Fitting an antibody to a YolD-like protein

A surface that mixes negative charges, small polar groups and exposed hydrocarbon poses an awkward chemical problem. Its greasy parts gain from being covered, but any polar group covered along with them loses its water and needs a new partner. The site here, on a bacterial YolD-like family protein, has that mixture spread across a helix and the neighbouring strands and loops. The binder is an antibody Fv, with a heavy chain (HC) and a light chain (LC). All the structures and effects described here are computer predictions, and none has been confirmed by experiment.

The target sequence: MERPVLSEEQFAEFEFVISSAVSEDMPLFFELYDDGFIREVSGRVVYVDHLRKEFRVKDNRGDTNFVKFADILNVKNAPSG

The starting antibody: VH: EVQLQQSGAELVKPGASVKLSCTASGFTSTRSTAHWVKQRPEQGLEWIGRIRFDSGNTKYDPKFQGKATITADTSSNSAYLQLSSLTSEDTAVYYCSRRRVNSKVEYWGQGTLVTVSA VL: DIQMTQSPSSLSASLGGKVTITCKASQDISLFLAWYQHKPGKGPRLLIHYSSRLLPGIPSRFSGSGSGRDYSFSISNLEPEDIATYYCLQINKGHTFGGGTKLEIK

Computed backbone of the complex, before any changes:
């Protein structure tokens, strides 16, 4: 698949979902563009690097995943458990 | 229409405990969070803690560890704040709020005055 | 713990005017900051989340900006209903309100 370009409105909705999840200490589910494919990451946002334009997402195994802003196709709250 | 109704004002003695309630009507989702906030007379807001209704998980500001206990009852759609070992510093209005997961709408109760007096 | 320093503690302005309130965090909070309006006898009202994103129904004369540790909130074209106390709230790690700014309109 070709790399999609997010509208300002789409990214603003992602920002709301992320901000709400950080506030409530809730995990997120990301769908990411990865070289023509969709890659999935679940976890909690623990840091936002505005210089590198990425989120640091810690998964349930304790590993840090780097989620670039431009790669985000979708984000939503992950189910509990 | 969603409404949060908080329990009535409390006049209590130092050393006692009090339990405040916050009941939502028109709001049935278990995927929601309740928060408690303190406002001392002529002072600003302080966040106490929160509870998630779906899991019962709580978090507290360190200043309220050991002072506050937050619980929830999904069957009555209520959140509770218990304050222990009351002192004059606990005299305040206490507010609750609720928000569903992924909702931009945040609901607040009217506040409950707690007065701690000898 | 993250501390929030909000300035000024109070201000007075004329109808139709503009005011600006600032909050400084003790560390980088990555835009995880909200602005609240609080009127006596009511619970607080969320106006802005993620530093600059207005909630639905909030007039565009309210605005927020900032990054890192430094954040600003402005109200333009002041109206009588804007008389309130305003708070920032950081939500990056825990929850910390700023000290509040009491706004009066002449």
């Amino acid at each position: 698949m070709e790399r999609p370009v997010l509208s300002e409105e789409q990214f603003a909705e992602f920002e709301f979902v992320i901000s709400s999840a950080v506030s409530e200490d809730m995990p997120l589910f990301f769908e990411l563009y990865d070289d023509g494919f969709i890659r999935e990451v679940s976890g909690r946002v623990v840091y936002v690097d505005h210089l590198r334009k990425e989120f640091r997402v810690k998964d349930n195994r304790g590993d840090t995943n780097f989620v670039k802003f431009a790669d985000i196709l979708n984000v939503k709250n992950a189910p509990s458990g | 229409e969603v409404q949060l109704q908080q329990s009535g004002a409390e006049l209590v003695k130092p050393g006692a405990s009090v339990k405040l309630s916050c009941t939502a009507s028109g709001f049935t989702s278990t995927r929601s969070t309740a928060h408690w906030v303190k406002q001392r007379p002529e002072q600003g807001l302080e966040w106490i803690g929160r509870i998630r209704f779906d899991s019962g998980n709580t978090k507290y500001d360190p200043k309220f560890q050991g002072k506050a206990t937050i619980t929830a009852d999904t069957s009555s759609n209520s959140a509770y704040l218990q304050l222990s070992s009351l002192t004059s510093e606990d005299t305040a209005v206490y507010y609750c709020s609720r928000r569903r997961v992924n909702s931009k709408v945040e609901y607040w109760g009217q506040g409950t005055l707690v007065t701690v007096s000898a | 713990d993250i501390q929030m320093t909000q300035s000024p503690s109070s201000l007075s302005a004329s109808l139709g005017g503009k005011v600006t309130i600032t909050c400084k965090a003790s560390q980088d909070i990555s835009l995880f900051l909200a602005w609240y309006q609080h009127k006596p006898g009511k619970g607080p009202r969320l106006l802005i989340h993620y530093s600059s994103r207005l909630l639905p129904g909030i007039p565009s004369r309210f605005s927020g900006s900032g990054s890192g540790r430094d954040y600003s909130f402005s109200i333009s074209n002041l109206e009588p209903e804007d008389i309130a106390t305003y708070y920032c709230l950081q939500i990056n790690k825990g929850h910390t309100f700023g000290g509040g700014t009491k706004l009066e309109i002449k």

Residues are numbered sequentially along each chain, not by an antibody scheme. At the start, the LC lies against the target helix around E15, S19, V22 and S23 and reaches across to target V48 and H50. The HC meets the end of that helix and the following loop, where HC R99 and HC K59 form salt bridges with target E24 and D25. Each variant is built on the working design, the best one so far, and compared with it.

LC I91F, in CDR-L3, scores above the starting design. The isoleucine touches only target S23, while the phenylalanine covers V22 as well. Nearby, LC H49 trades its contact with target F16 for a hydrogen bond to S19, LC F32 leaves target I18, and LC H95 gives up a hydrogen bond to S23. The likely benefit is that a broad ring shields exposed valine surface that the isoleucine cannot reach. The mutation joins the working design.

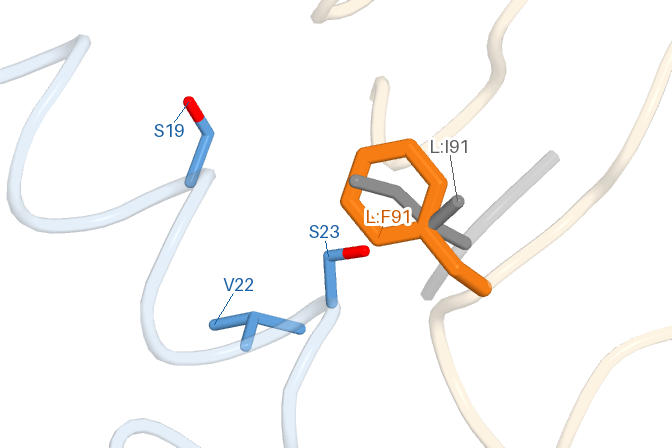
LC I91F beside target S19, V22 and S23, with the old side chain in gray, the new one in orange and target residues in blue. Throughout, dashed lines are the polar contacts of just the one model drawn; the discussion ignores those that don't recur across predictions.

With LC F32L+Y50H, computed binding goes down sharply. In the working design, LC F32 in CDR-L1 rests against target S19, V22 and V48, and LC Y50 in CDR-L2 lies along target E15 and S19. The variant cannot be placed on the target with confidence, so there are no new contacts to interpret. Shrinking both aromatic side chains plausibly removes too much support along the helix, though the blame cannot be divided between them. Both original residues stay.

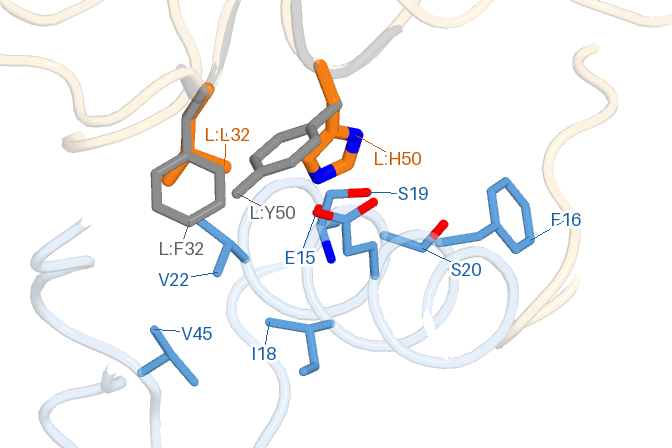
LC F32L+Y50H laid onto the earlier design's pose, with target residues including E15, S19 and V22.

HC R100K+LC S30N scores far above the working design. At HC 100, in CDR-H3, neither arginine nor lysine keeps up a contact with the target. At LC 30, in CDR-L1, serine simply touches target V48, whereas asparagine also lies against Y47 and forms a hydrogen bond to the V48 backbone. LC Y50 gains a hydrogen bond to target H50, and LC D28 loses one to target Y47. An amide is a natural partner for exposed strand backbone, which makes the asparagine an attractive explanation, but neither mutation is tested alone. Both are carried forward.

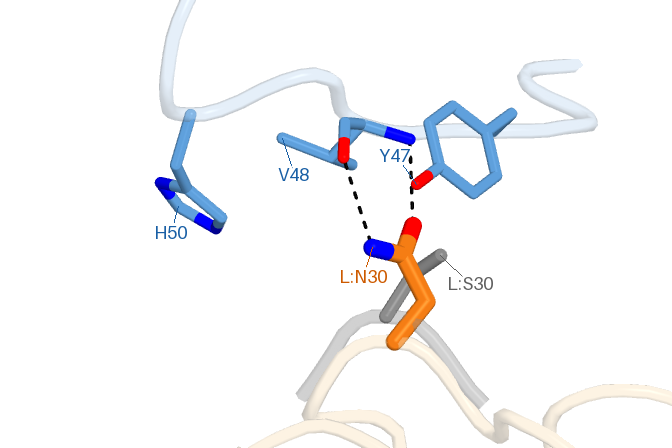
LC S30N with target Y47, V48 and H50.

LC F32W sends computed binding a long way down. Tryptophan keeps the phenylalanine's contacts with target S19, V22 and V48 and adds V45. Across the interface, HC H35 settles against target E24 and HC K104 forms a salt bridge with E13, but HC N102 loses its hydrogen bond to target N77. The contacts alone do not account for so large a drop. Perhaps the bulkier ring fits between helix and strand only by shifting the antibody. Phenylalanine is retained.

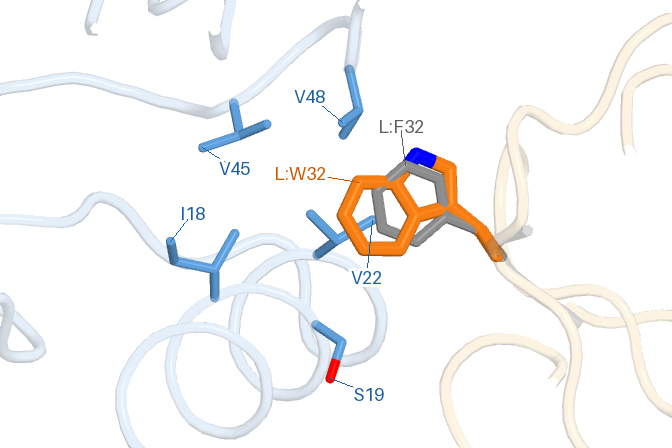
LC F32W among target I18, S19, V22, V45 and V48.

For LC F91S, the score falls far below that of the working design. Serine still touches target S23 but no longer reaches V22. Elsewhere, LC N30 loses its backbone hydrogen bond, HC N102 comes away from target V17, and HC R50 switches its salt bridge from target D25 to E24. Serine and isoleucine both miss V22 and both do worse than phenylalanine, which supports the idea that this position should cover the valine. LC F91 stays.

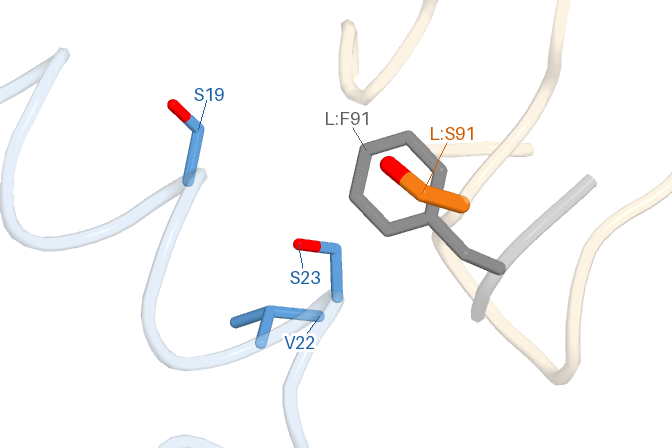
LC F91S next to target S19, V22 and S23.

HC S55D, in CDR-H2, leaves computed binding about level. The serine only grazes target S80, and the aspartate has no lasting contact. A charge at the rim can probably remain in water, costing little and earning little. The HC K104 bridge to target E13 turns up here too, but since it accompanies both level and falling scores, it is a poor guide to quality. The mutation is not kept.

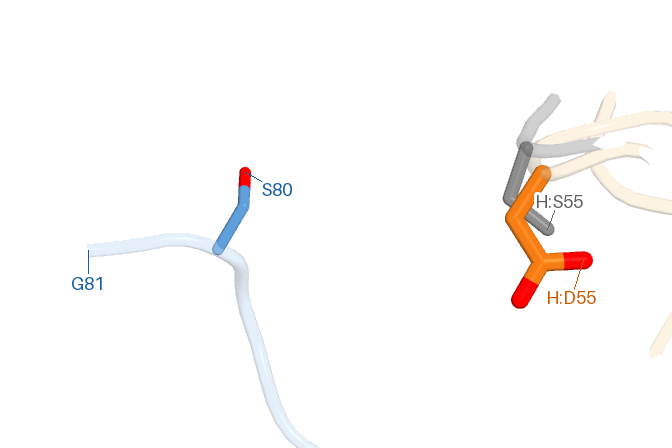
HC S55D near target S80 and G81.

LC N30P scores well below the working design, a large loss. Proline still sits against target Y47 and V48, but it has no hydrogen bond donor, and the bond to the V48 backbone disappears. The bond from LC Y50 to target H50 goes too, while LC D28 regains its bond to Y47. Covering the strand is apparently not enough, and proline's rigid ring may also distort the loop. The asparagine remains.

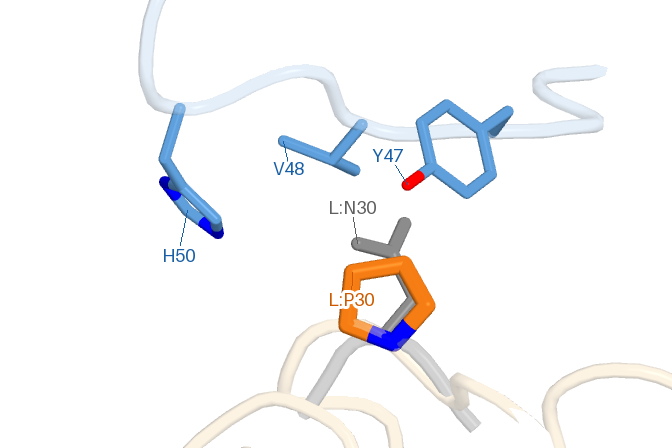
LC N30P against target Y47, V48 and H50.

Computed binding goes down with LC Y50F. Removing the hydroxyl preserves the ring's contacts with target E15 and S19 but eliminates the hydrogen bond to target H50. LC N30 also loses its bond to the V48 backbone. Each of these LC residues has now lost its hydrogen bond when the other was mutated, suggesting that they steady the same part of the interface together. Tyrosine stays in place.

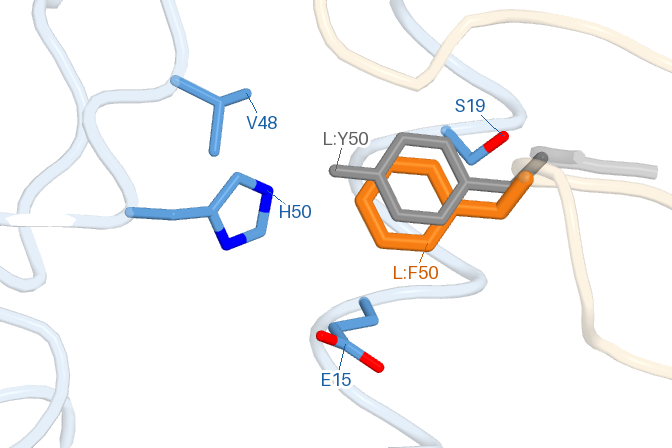
LC Y50F with target E15, S19, V48 and H50.

LC Y50E brings a steep fall in computed binding. Glutamate loses the tyrosine's contacts with target S19 and H50 and puts a negative charge close to target E15. The HC is disturbed as well: R52 lets go of the backbone of target E24 and D25, and R50 swaps D25 for E24. Losing the ring and adding repulsion would explain why this costs more than removing the hydroxyl alone. The working design is unchanged.

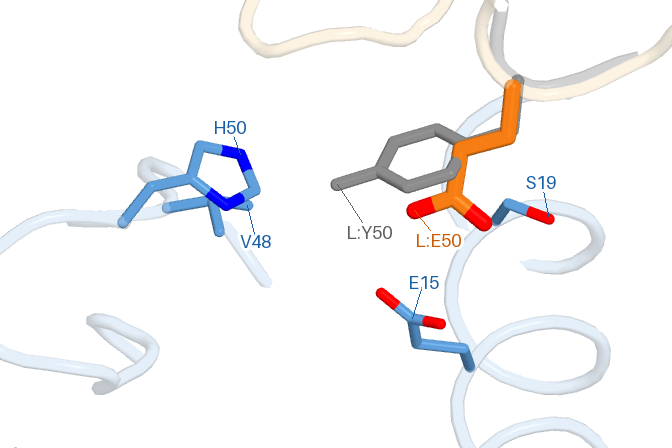
LC Y50E with target E15, S19, V48 and H50.

HC R50F+S103R scores about the same as the working design. In CDR-H2, phenylalanine replaces the arginine's salt bridge to target D25 with a contact against E24, and HC R52 loses its bond to the E24 backbone. In CDR-H3, the new arginine merely brushes target F16, as the serine did. The bridge from HC R50 therefore looks dispensable, although the two mutations could be offsetting each other. Neither is adopted.

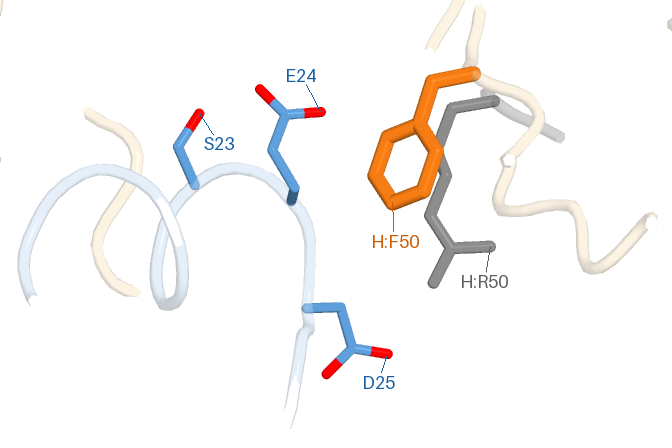
HC R50F beside target S23, E24 and D25.

With LC N30L, the score drops far below the working design's. Leucine is close to asparagine in size but entirely nonpolar. It touches target Y47 while losing both the contact with V48 and the hydrogen bond to its backbone, and HC N102 slips off target V17. As with proline, hydrocarbon seems a poor substitute for an amide beside this strand, so LC N30 is kept.

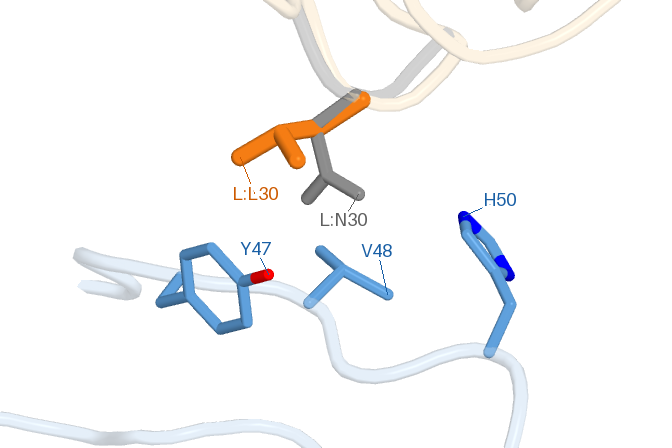
LC N30L alongside target Y47, V48 and H50.

HC R99M, in CDR-H3, takes computed binding down. The arginine forms hydrogen bonds with target S20 and S23, lies against E24 and makes a salt bridge with it. Methionine is also long and flexible, but it holds no steady contact, and a new contact between HC H35 and target E24 does not make up the difference. This cluster of oxygen atoms appears to need a polar partner. The arginine stays.

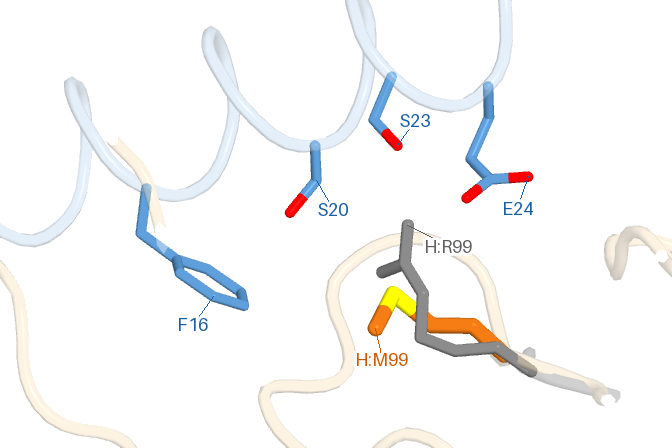
HC R99M near target F16, S20, S23 and E24.

HC R99K makes no real difference to computed binding. Lysine keeps the hydrogen bond to target S20 but loses the arginine's contacts with S23 and E24, including the salt bridge. Set beside methionine, this suggests that a positive, hydrogen-bonding tip in this region matters more than that particular bridge. With nothing gained, the working design keeps arginine.

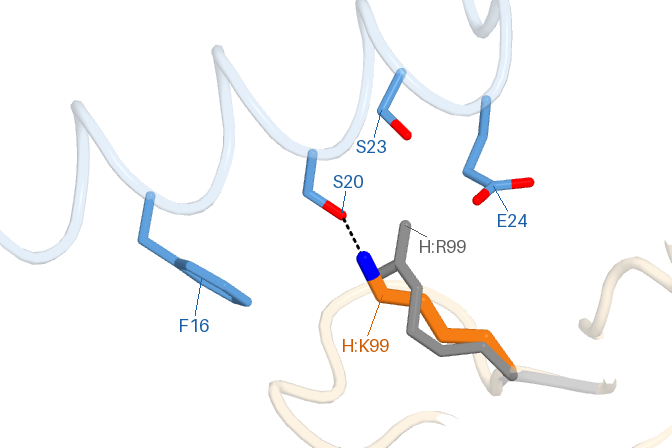
HC R99K near target F16, S20, S23 and E24.

LC N30D scores far below the working design. Aspartate has nearly the shape of asparagine and still touches target V48, but it loses Y47 and the backbone hydrogen bond. LC Y50 loses its bond to target H50, while LC F91 picks up S19. A carboxylate cannot donate a hydrogen bond to a backbone carbonyl and is costly to take out of water, either of which could explain the loss. Asparagine is retained.

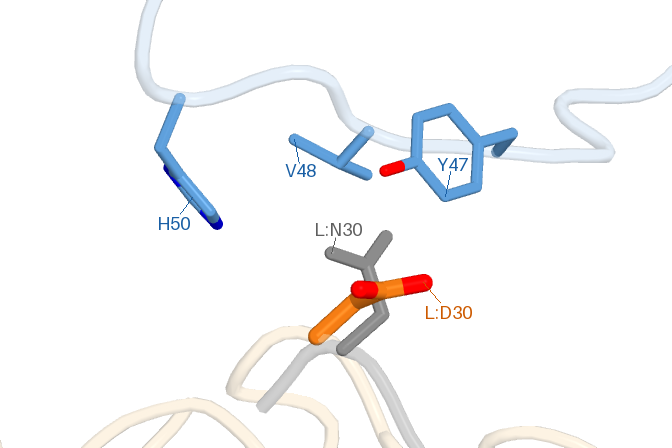
LC N30D with target Y47, V48 and H50.

After HC V101T, computed binding is essentially unchanged. This CDR-H3 valine touches target M26 and N77, and threonine, with a hydroxyl in place of a methyl, keeps only N77. The contact with the methionine seems to contribute little from this position. The mutation is left out.

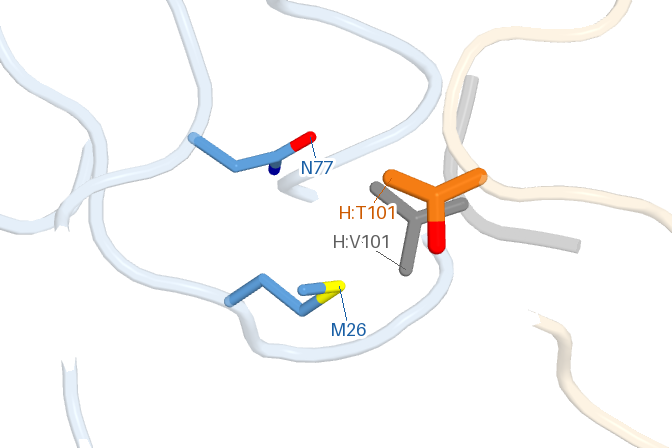
HC V101T between target M26 and N77.

HC R52Y, in CDR-H2, moves computed binding up. The arginine forms hydrogen bonds to the backbone of target E24 and D25 and lies against M26, but its charge sits close to target R44. Tyrosine preserves those bonds and the M26 contact, and also reaches S80. Relief of repulsion and the extra covered surface may both help. The mutation enters the working design.

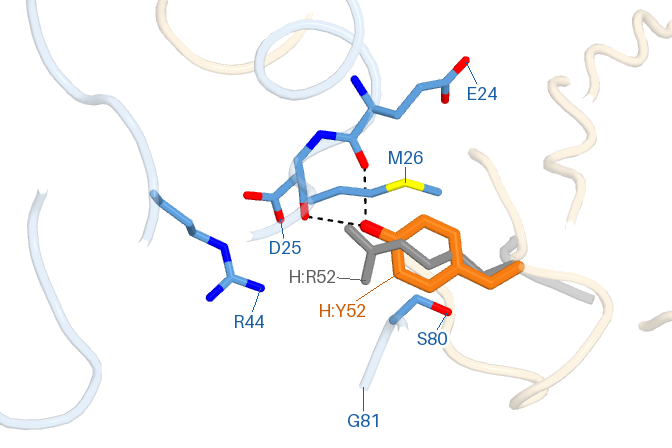
HC R52Y among target E24, D25, M26, R44, S80 and G81.

The best design overall carries HC R52Y+R100K and LC S30N+I91F. It scores far above the start, and its interface is predicted with confidence.

Its sequence: VH: EVQLQQSGAELVKPGASVKLSCTASGFTSTRSTAHWVKQRPEQGLEWIGRIYFDSGNTKYDPKFQGKATITADTSSNSAYLQLSSLTSEDTAVYYCSRRKVNSKVEYWGQGTLVTVSA VL: DIQMTQSPSSLSASLGGKVTITCKASQDINLFLAWYQHKPGKGPRLLIHYSSRLLPGIPSRFSGSGSGRDYSFSISNLEPEDIATYYCLQFNKGHTFGGGTKLEIK

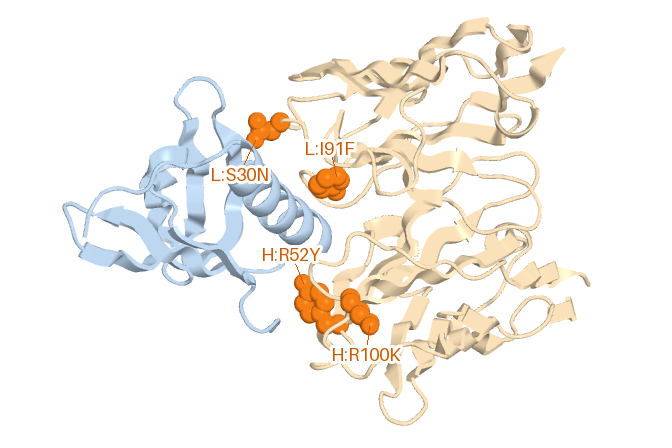
The final complex, with the target in pale blue, the antibody in pale orange and side chains that differ from the start as orange spheres.

For this target, the predictions favor aromatic rings along the helix and well-placed hydrogen bonds around them. Phenylalanine suits LC 91, where it covers target V22 and S23, and LC 32, where it spans target V22 and V48. Tyrosine at LC 50 supplies a ring for the helix and a hydroxyl for target H50. LC 30 is best served by asparagine, whose neutral amide bonds to the target V48 backbone. On the HC, position 99 takes arginine or lysine beside target S20, S23 and E24, and position 52 prefers tyrosine against the target's E24 to M26 stretch. HC 55 and 101 tolerate the polar replacements tried, without gain.

The same predictions argue against a small residue at LC 91, tryptophan at LC 32, shrinking LC 32 and 50 together, proline, leucine or aspartate at LC 30, and a nonpolar side chain at HC 99. They also favor matching charge to the immediate neighbours, with negative charge kept away from target E15 and positive charge away from target R44.